# Mutating an antibody against YbaQ

The target is the putative bacterial HTH-type transcriptional regulator YbaQ: MKSLNIPAVPVHPGRILQEEFLTPLGITQTQLAKHISVPLRRVNEICRGRRSVSPQTAWLLSQAFGTTAQFWLNGQITYDLAVAKQENRIYDVGPIVKSTG

The starting antibody Fv, numbered sequentially along each chain, is: VH: QVQLVQSGAEVKKPGSSVKVSCKASGYTEKDVLANWVRQAPGQGLEYLGIIHRNVGYTNYNEKFKGRVTITADKSTSTAYMELSSLRSEDTAVYYCARNVISDEDFEPGEQVWGQGTMVTVSS VL: DVVMTQSPLSLPVTLGQPASISCRSSQSLVDSNGFTYLYWFQQRPGQSPRRLIYQVSNRVSGVPDRFSGSGSGTDFTLKISRVEAEDVGVYYCMQNTLGSQTFGQGTKLEIK

A model of the two together, with the target as the first chain:
């Protein structure tokens, strides 16, 4: 089973959407918003990293670009974990059970 | 991991066309964009265009307007670049490249490149 | 119409010494979200290009840490802290912030 690698530098899935999908294909945020029938503000905020990719939006993006919905949600999970780790130095909690021998 | 294998070298006459193939192997779910770039002998890199492999949407460098056509065959994981009305200045190595994003680290910027296809246009 | 200009075009370097390559764009590469999609590529003799740096300063997985990128707006730099024999090749900057990918002319790095 593959485990998630938590990057030192958080990368929001909206940056992937903009950099690896929209910009290279010459697709505007307006075109995408119309295509998946969501408000332009939602697409813009996702691309800016100010809005999470929800499961609904992940399904819409998967249909638009031929990915899985999990691709987008894994990106969101990875981003959220990286931000949490970066902001909080509280992960000094030891295991709740000391020995599993 | 994705590997890209391109079709072999071609020698063409001016005015003809060439079609270069680029076949992907390995896990390709995140490998939906195929880019084409060329490099004339002793010169730099020049972008030709891109295709979204699953839906066929394309975007081309305007410099090549009307002469380049990029297509994909989803069932064979193969992208094609066809350049028509060839001229001697089209002599170059033609590369395909595909963007790859790993679920595990979700990093942008990774690309896999084919080995290149030499196209020689001579009279 | 973005023009990417590299300097120098030829860069002889003594093994173990630092190298620096400049890239300038004709327009600001900062997008409406504040991001810059500026990349550096390496092409070793007889090989296909490979990406070294994405988004100005981020190394692609597997790229040695002696490579670093920096810059903003229109001026960007690739640095190699200590040049090794395997670093011989041509280096290109490329922008994708303003649409249609645009490469610099390339900088040929050679060991002297």
């Amino acid at each position: 089973m593959k485990s998630l690698n938590i990057p030192a530098v958080p990368v929001h899935p909206g940056r992937i959407l903009q950099e690896e999908f929209l910009t290279p294909l010459g697709i505007t945020q307006t075109q995408l918003a119309k295509h998946i029938s969501v408000p332009l503000r939602r697409v813009n905020e996702i691309c800016r990293g100010r809005r999470s990719v929800s499961p609904q939006t992940a399904w819409l993006l998967s249909q638009a670009f031929g990915t899985t919905a999990q691709f987008w949600l894994n990106g969101q999970i990875t981003y959220d974990l990286a931000v949490a780790k970066q902001e909080n130095r509280i992960y000094d909690v030891g295991p709740i059970v000391k020995s599993t021998g | 991991q994705v590997q890209l294998v391109q079709s072999g070298a071609e020698v063409k006459k001016p005015g003809s066309s060439v079609k270069v193939s680029c076949k992907a192997s390995g896990y390709t779910e995140k490998d939906v964009l195929a880019n084409w770039v060329r490099q004339a002998p002793g010169q730099g890199l020049e972008y030709l265009g891109i295709i979204h492999r699953n839906v066929g949407y394309t975007n081309y460098n305007e410099k090549f307007k009307g002469r380049v056509t990029i297509t994909a065959d989803k069932s064979t994981s193969t992208a094609y670049m066809e350049l028509s009305s060839l001229r001697s200045e089209d002599t170059a190595v033609y590369y395909c490249a595909r963007n790859v994003i790993s679920d595990e680290d979700f990093e942008p910027g990774e690309q896999v490149w084919g080995q290149g296809t030499m196209v020689t246009v001579s009279s | 119409d973005v023009v990417m200009t590299q300097s120098p075009l030829s860069l002889p370097v003594t093994l173990g010494q630092p190298a620096s390559i400049s890239c300038r764009s004709s327009q600001s590469l900062v997008d409406s979200n504040g991001f810059t999609y500026l990349y550096w590529f390496q092409q070793r003799p007889g090989q296909s290009p490979r990406r070294l740096i994405y988004q100005v300063s981020n190394r692609v997985s597997g790229v040695p840490d002696r490579f670093s990128g920096s810059g903003s707006g229109t001026d960007f730099t690739l640095k190699i802290s200590r040049v090794e024999a395997e670093d011989v090749g041509v280096y290109y900057c490329m922008q994708n912030t303003l649409g249609s990918q645009t490469f610099g002319q390339g900088t040929k790095l050679e060991i002297k």

All structures and changes in binding here come from computation, not measurement.

## Heavy L33D, heavy N59D, light Y37I

How do these mutations affect the starting design? Predicted binding is greatly reduced. Originally, heavy L33 and N59 touch target L25, and light Y37 touches target E19. The variant cannot be placed reliably, but two carboxylates beside a hydrophobic leucine are plausibly costly.

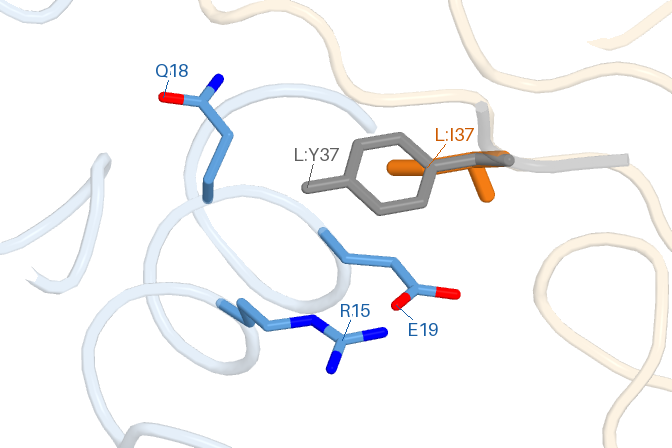
Light Y37I is overlaid on the starting pose near target R15, Q18 and E19, with the old side chain gray, the new orange and the target blue. Each close-up shows one of several predicted models, with close polar atoms joined by dashes; the text counts only contacts that most of the models share.

## Heavy V32F

What does an aromatic ring do here? The modelled interaction gets much stronger. Valine reaches only target F21, whereas phenylalanine also reaches T67 and F71, probably covering this largely aromatic patch more fully. This variant becomes the baseline.

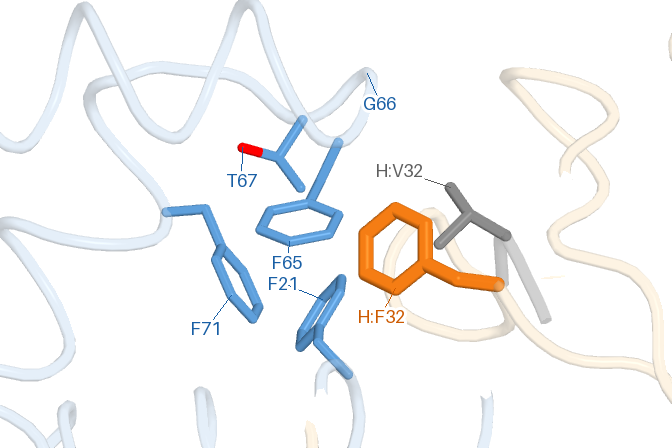
Heavy V32F is shown with target F21, F65, G66, T67 and F71.

## Heavy H52L, I101F, E104Y

How do three more hydrophobic residues fare? They are computed to be favorable and join the baseline. Heavy L52 keeps target F21, L25 and F65 but loses a hydrogen bond, while heavy F101 keeps target I16, E20 and F71. Heavy 104 switches its backbone hydrogen bond from target N5 to T78. Better nonpolar packing may contribute, though no single mutation can be credited.

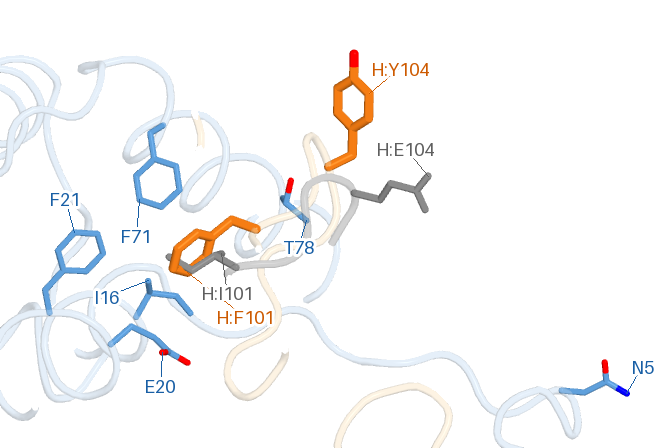
Heavy I101F and E104Y appear with target N5, I16, E20, F21, F71 and T78.

## Heavy I50V, N59F, Y104W

Does this set help or hurt? It is expected to hurt. Heavy 50 loses target P24, and heavy F59 cannot make asparagine's hydrogen bond to that proline's backbone. Heavy W104 trades the bond to target T78 for contact with K2 and L4. The new packing apparently fails to repay these losses.

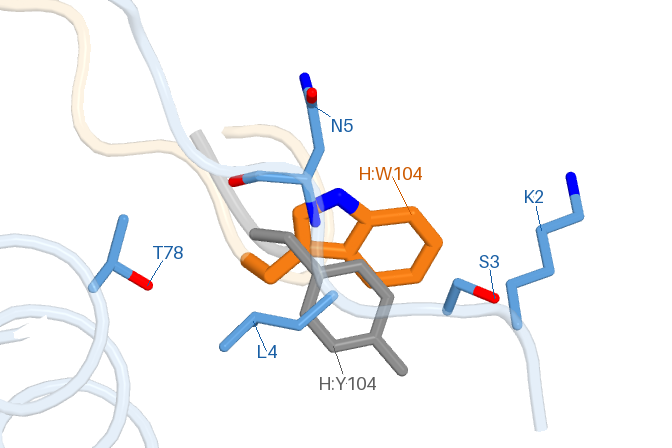
Heavy Y104W is drawn with target K2, L4, N5 and T78.

## Heavy L52W, light N33Y, light F35Y

What follows from enlarging all three? The modelled interaction gets far weaker. In the baseline, heavy L52 sits against target F21, L25 and F65, light N33 hydrogen-bonds to target N44, and light F35 meets target R15, Q18 and C47. Crowding is possible, but there is no dependable pose to confirm it.

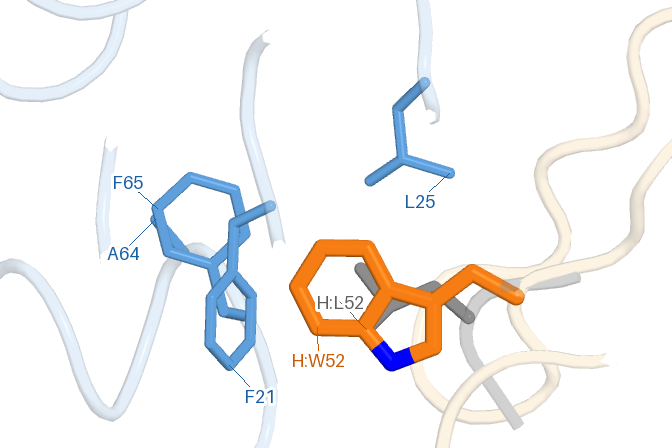
Heavy L52W is shown among target F21, L25, A64 and F65.

## Heavy F106L

How much does this ring matter? Predicted binding is essentially unchanged, so the baseline stays. Phenylalanine touches target P13, I16, F71 and G75, while leucine makes no lasting contact. That packing seems to bring little net benefit.

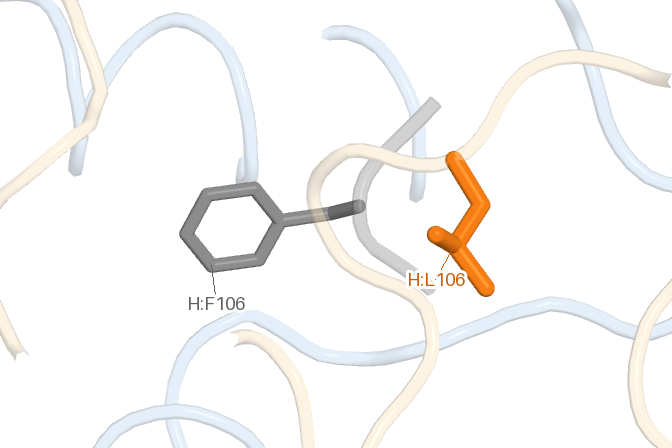
Heavy F106L is shown with the earlier binder overlaid on the variant's pose.

## Heavy F32W, heavy N99R, light Y54V

What comes of this combination? The modelled interaction stays about level, and nothing is kept. Heavy R99 replaces a hydrogen bond to target E20 with a salt bridge, while heavy W32 retains target T67 and F71 but loses F21. Light 54 loses only a marginal contact. Gains and losses may cancel.

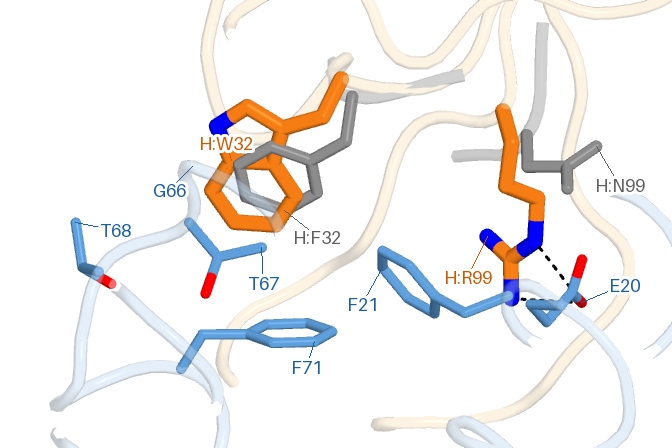
Heavy F32W and N99R appear with target E20, F21, T67 and F71.

## Heavy F32M, light N33D, light S61Q

Which way does this trial go? It is computed to be strongly unfavorable. Heavy M32 leaves target F21, T67 and F71, light D33 loses the bond to target N44, and the pose moves. Light 61 stays out of contact. Losing the heavy F32 ring is a likely contributor, given its earlier effect alone.

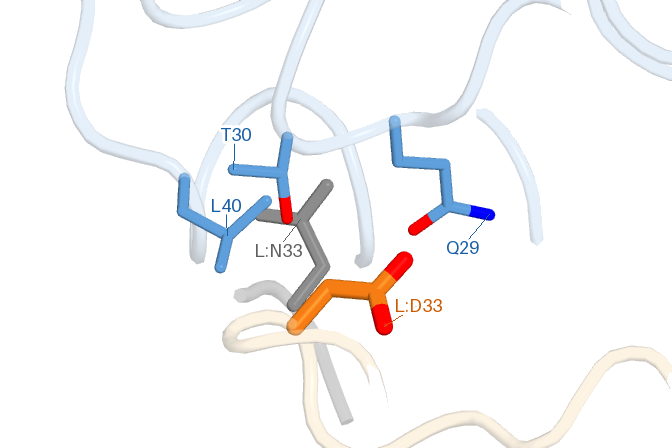
Light N33D is shown in an overlay with target Q29, T30 and L40.

## Heavy V55I, heavy E107Y, light N33M

Do these substitutions make a difference? They are expected to be roughly neutral and are not retained. Heavy I55 adds target G66, heavy Y107 reaches target P7, and light M33 exchanges the bond to target N44 for packing against Q18 and C47. Extra contacts need not add stability.

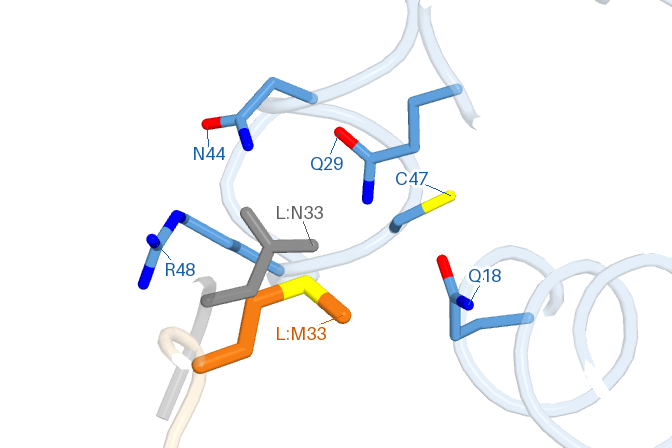
Light N33M is drawn with target Q18, Q29, N44, C47 and R48.

## Light G99R

What happens when arginine replaces glycine? Predicted binding is sharply reduced. Glycine grazes target T23 and G26, while arginine finds no stable partner. The pose shifts, and light Q55 loses its hydrogen bonds to target R15 and E19. The long, charged side chain may be hard to accommodate.

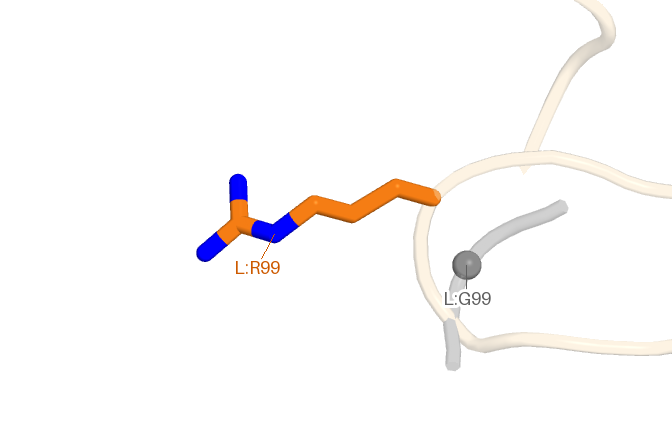
Light G99R is shown with the earlier binder overlaid on the variant's pose.

## Light N96D

How does swapping an amide for a carboxylate turn out? It is expected to hurt badly. Light N96 lies at the edge of target E19, T23 and P24, and the variant has no trustworthy pose. Since the shape hardly changes, repulsion from target E19 is a reasonable inference.

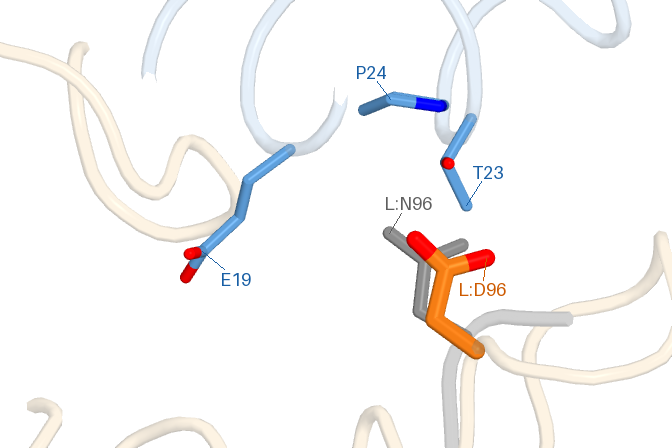
Light N96D is overlaid on the baseline pose near target E19, T23 and P24.

## Heavy L33Y, heavy P108W, light F35I

What is the effect of these three together? The modelled interaction gets much weaker. Heavy Y33 gives up target F21 and L25 for a hydrogen bond to E20, and light I35 keeps only target Q18. Heavy 108 still meets target V11 and I16, but the pose shifts. Lost hydrophobic packing may outweigh the new bond.

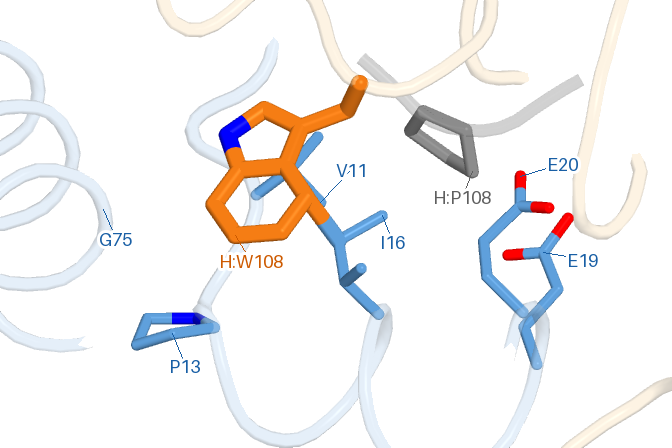
Heavy P108W appears with target V11, P13, I16 and E20.

## Heavy E107M, light F35V, light L98H

Where does this variant land? Predicted binding is about the same, so the baseline holds. Heavy M107 gains target V11, light 35 loses target R15, Q18 and C47, and light 98 loses target G26 and T28. Either those light-chain contacts are dispensable or the methionine compensates.

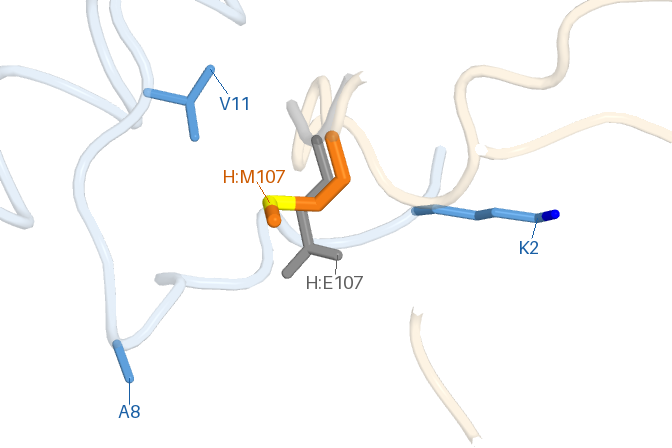
Heavy E107M is drawn with target K2, A8 and V11.

## Heavy F101R, heavy Y104T, light S61M

How does the design respond to this set? The mutations are computed to be highly unfavorable. The antibody adopts a different pose, with heavy R101 on target Q18 instead of I16, E20 and F71. Heavy T104 loses target T78, and light 61 remains free. Removing two aromatic residues plausibly unseats the loop.

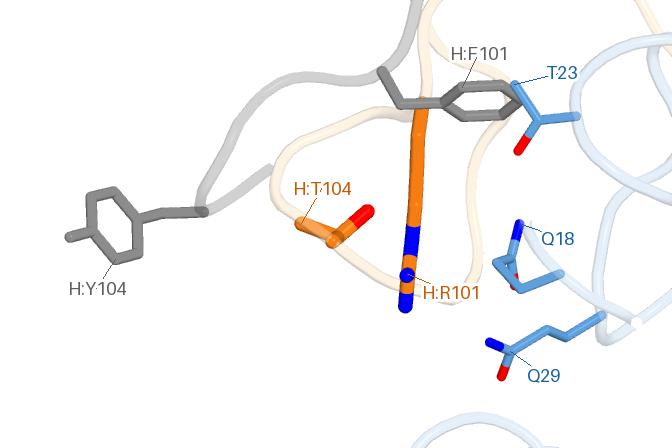
Heavy F101R and Y104T are shown in an overlay with target Q18, T23 and Q29.

## Heavy L52R, heavy P108K, light Q101M

What do two positive charges and a methionine bring? Predicted binding falls steeply. In the baseline, heavy L52 faces target F21, L25 and F65, heavy P108 faces target V11 and I16, and light Q101 brushes target P24. Charges probably suit these nonpolar patches poorly, though the variant's pose is uncertain.

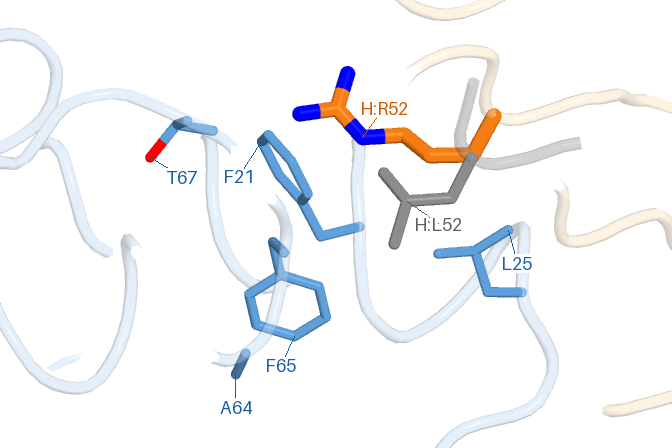
Heavy L52R appears with target F21, L25, A64, F65 and T67.

## Heavy L52V, heavy N54H, light Y39R

How does this trio compare with the baseline? It is expected to hurt considerably. Light R39 turns a hydrogen bond to target E19 into a salt bridge, but heavy V52 no longer reaches target F21, and heavy H54 loses the bond to target G66's backbone. The charge pair apparently cannot compensate.

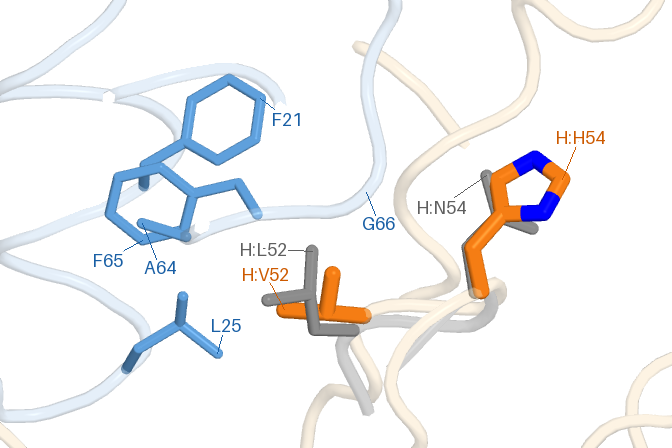
Heavy L52V and N54H are drawn with target F21, L25, F65 and G66.

## Heavy Y57K, heavy F106L, light G99H

What happens when heavy F106L comes with two other mutations? Predicted binding is improved, and all three enter the baseline. Heavy K57 keeps target I27 but loses L25, heavy L106 only skims the target, and light H99 has no steady partner. The pose shifts: heavy F101 leaves target I16, gains E19 and P24, and bonds to target E20 through its backbone. The mutated residues' own contacts do not explain the gain, though this rearrangement might.

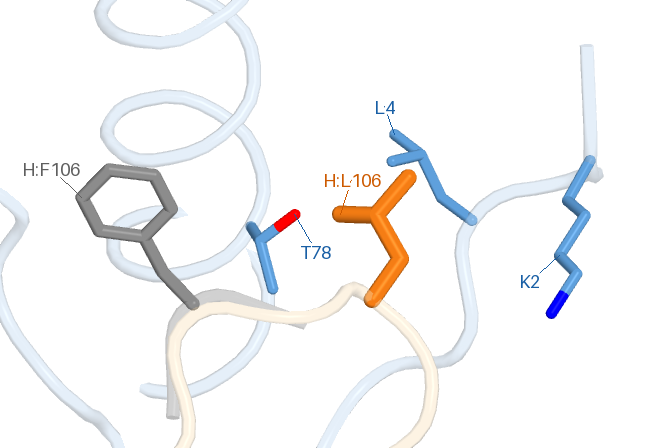
Heavy F106L is shown in an overlay with target K2, L4 and T78.

## Heavy R53L, heavy L106F, light N33D

What if that ring returns alongside two other mutations? The modelled interaction gets far weaker. Heavy F106 regains target P13, I16, F71 and G75, while heavy F101 loses its new contacts. Light D33 loosens from target R48, and heavy 53 stays out of contact. Reversing the loop rearrangement may be costly, but the aspartate is also suspect, since both trials containing it fare poorly.

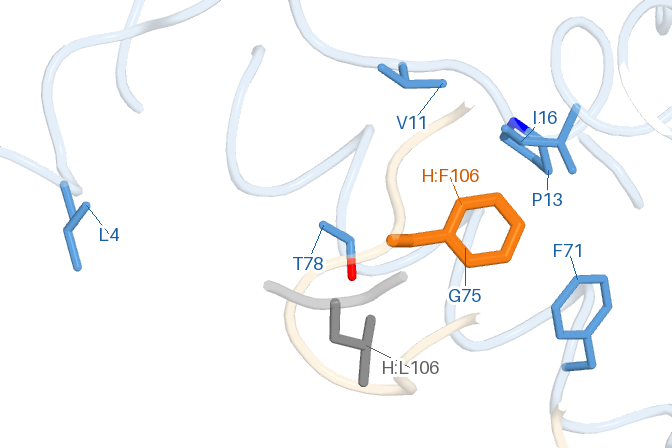
Heavy L106F appears with target P13, I16, F71 and G75.

## The resulting design and what YbaQ wants

The best design overall, with far stronger predicted binding than the start, carries heavy V32F, H52L, Y57K, I101F, E104Y and F106L, plus light G99H: VH: QVQLVQSGAEVKKPGSSVKVSCKASGYTEKDFLANWVRQAPGQGLEYLGIILRNVGKTNYNEKFKGRVTITADKSTSTAYMELSSLRSEDTAVYYCARNVFSDYDLEPGEQVWGQGTMVTVSS VL: DVVMTQSPLSLPVTLGQPASISCRSSQSLVDSNGFTYLYWFQQRPGQSPRRLIYQVSNRVSGVPDRFSGSGSGTDFTLKISRVEAEDVGVYYCMQNTLHSQTFGQGTKLEIK

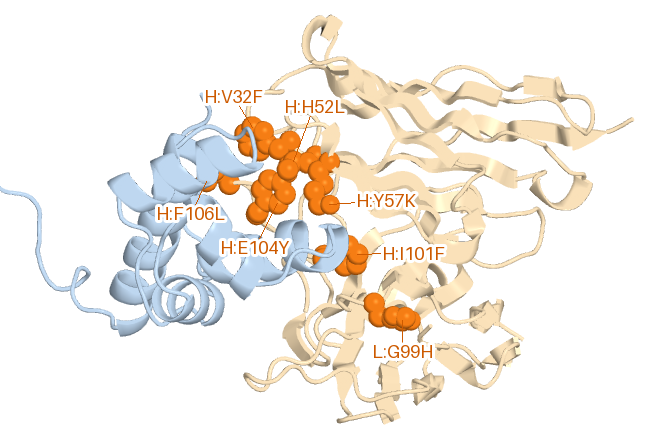
The final complex shows the target in pale blue and the binder in pale orange, with mutated side chains as orange spheres.

The predictions favor hydrophobic cover for target F21, L25, F65 and F71. Phenylalanine at heavy 32 has the clearest support, accompanied by leucines at heavy 33 and 52. Aromatic residues are also favored at heavy 101 and 104, with heavy Y104 finally resting on target I16, E20 and F71.

Around this core, the preferred polar contacts are neutral hydrogen bonds. Heavy N54 and N59 bond to the target backbone at G66 and P24, heavy S102 to target E20, and light Y39, Q55 and N96 to target E19.

The predictions argue directly against aspartate at light 96 and arginine at light 99. Less certainly, because those mutations come in groups, they disfavor charges at heavy 33, 52, 59, 101 and 108, and aspartate at light 33. Added contacts or salt bridges do not by themselves ensure better predicted binding.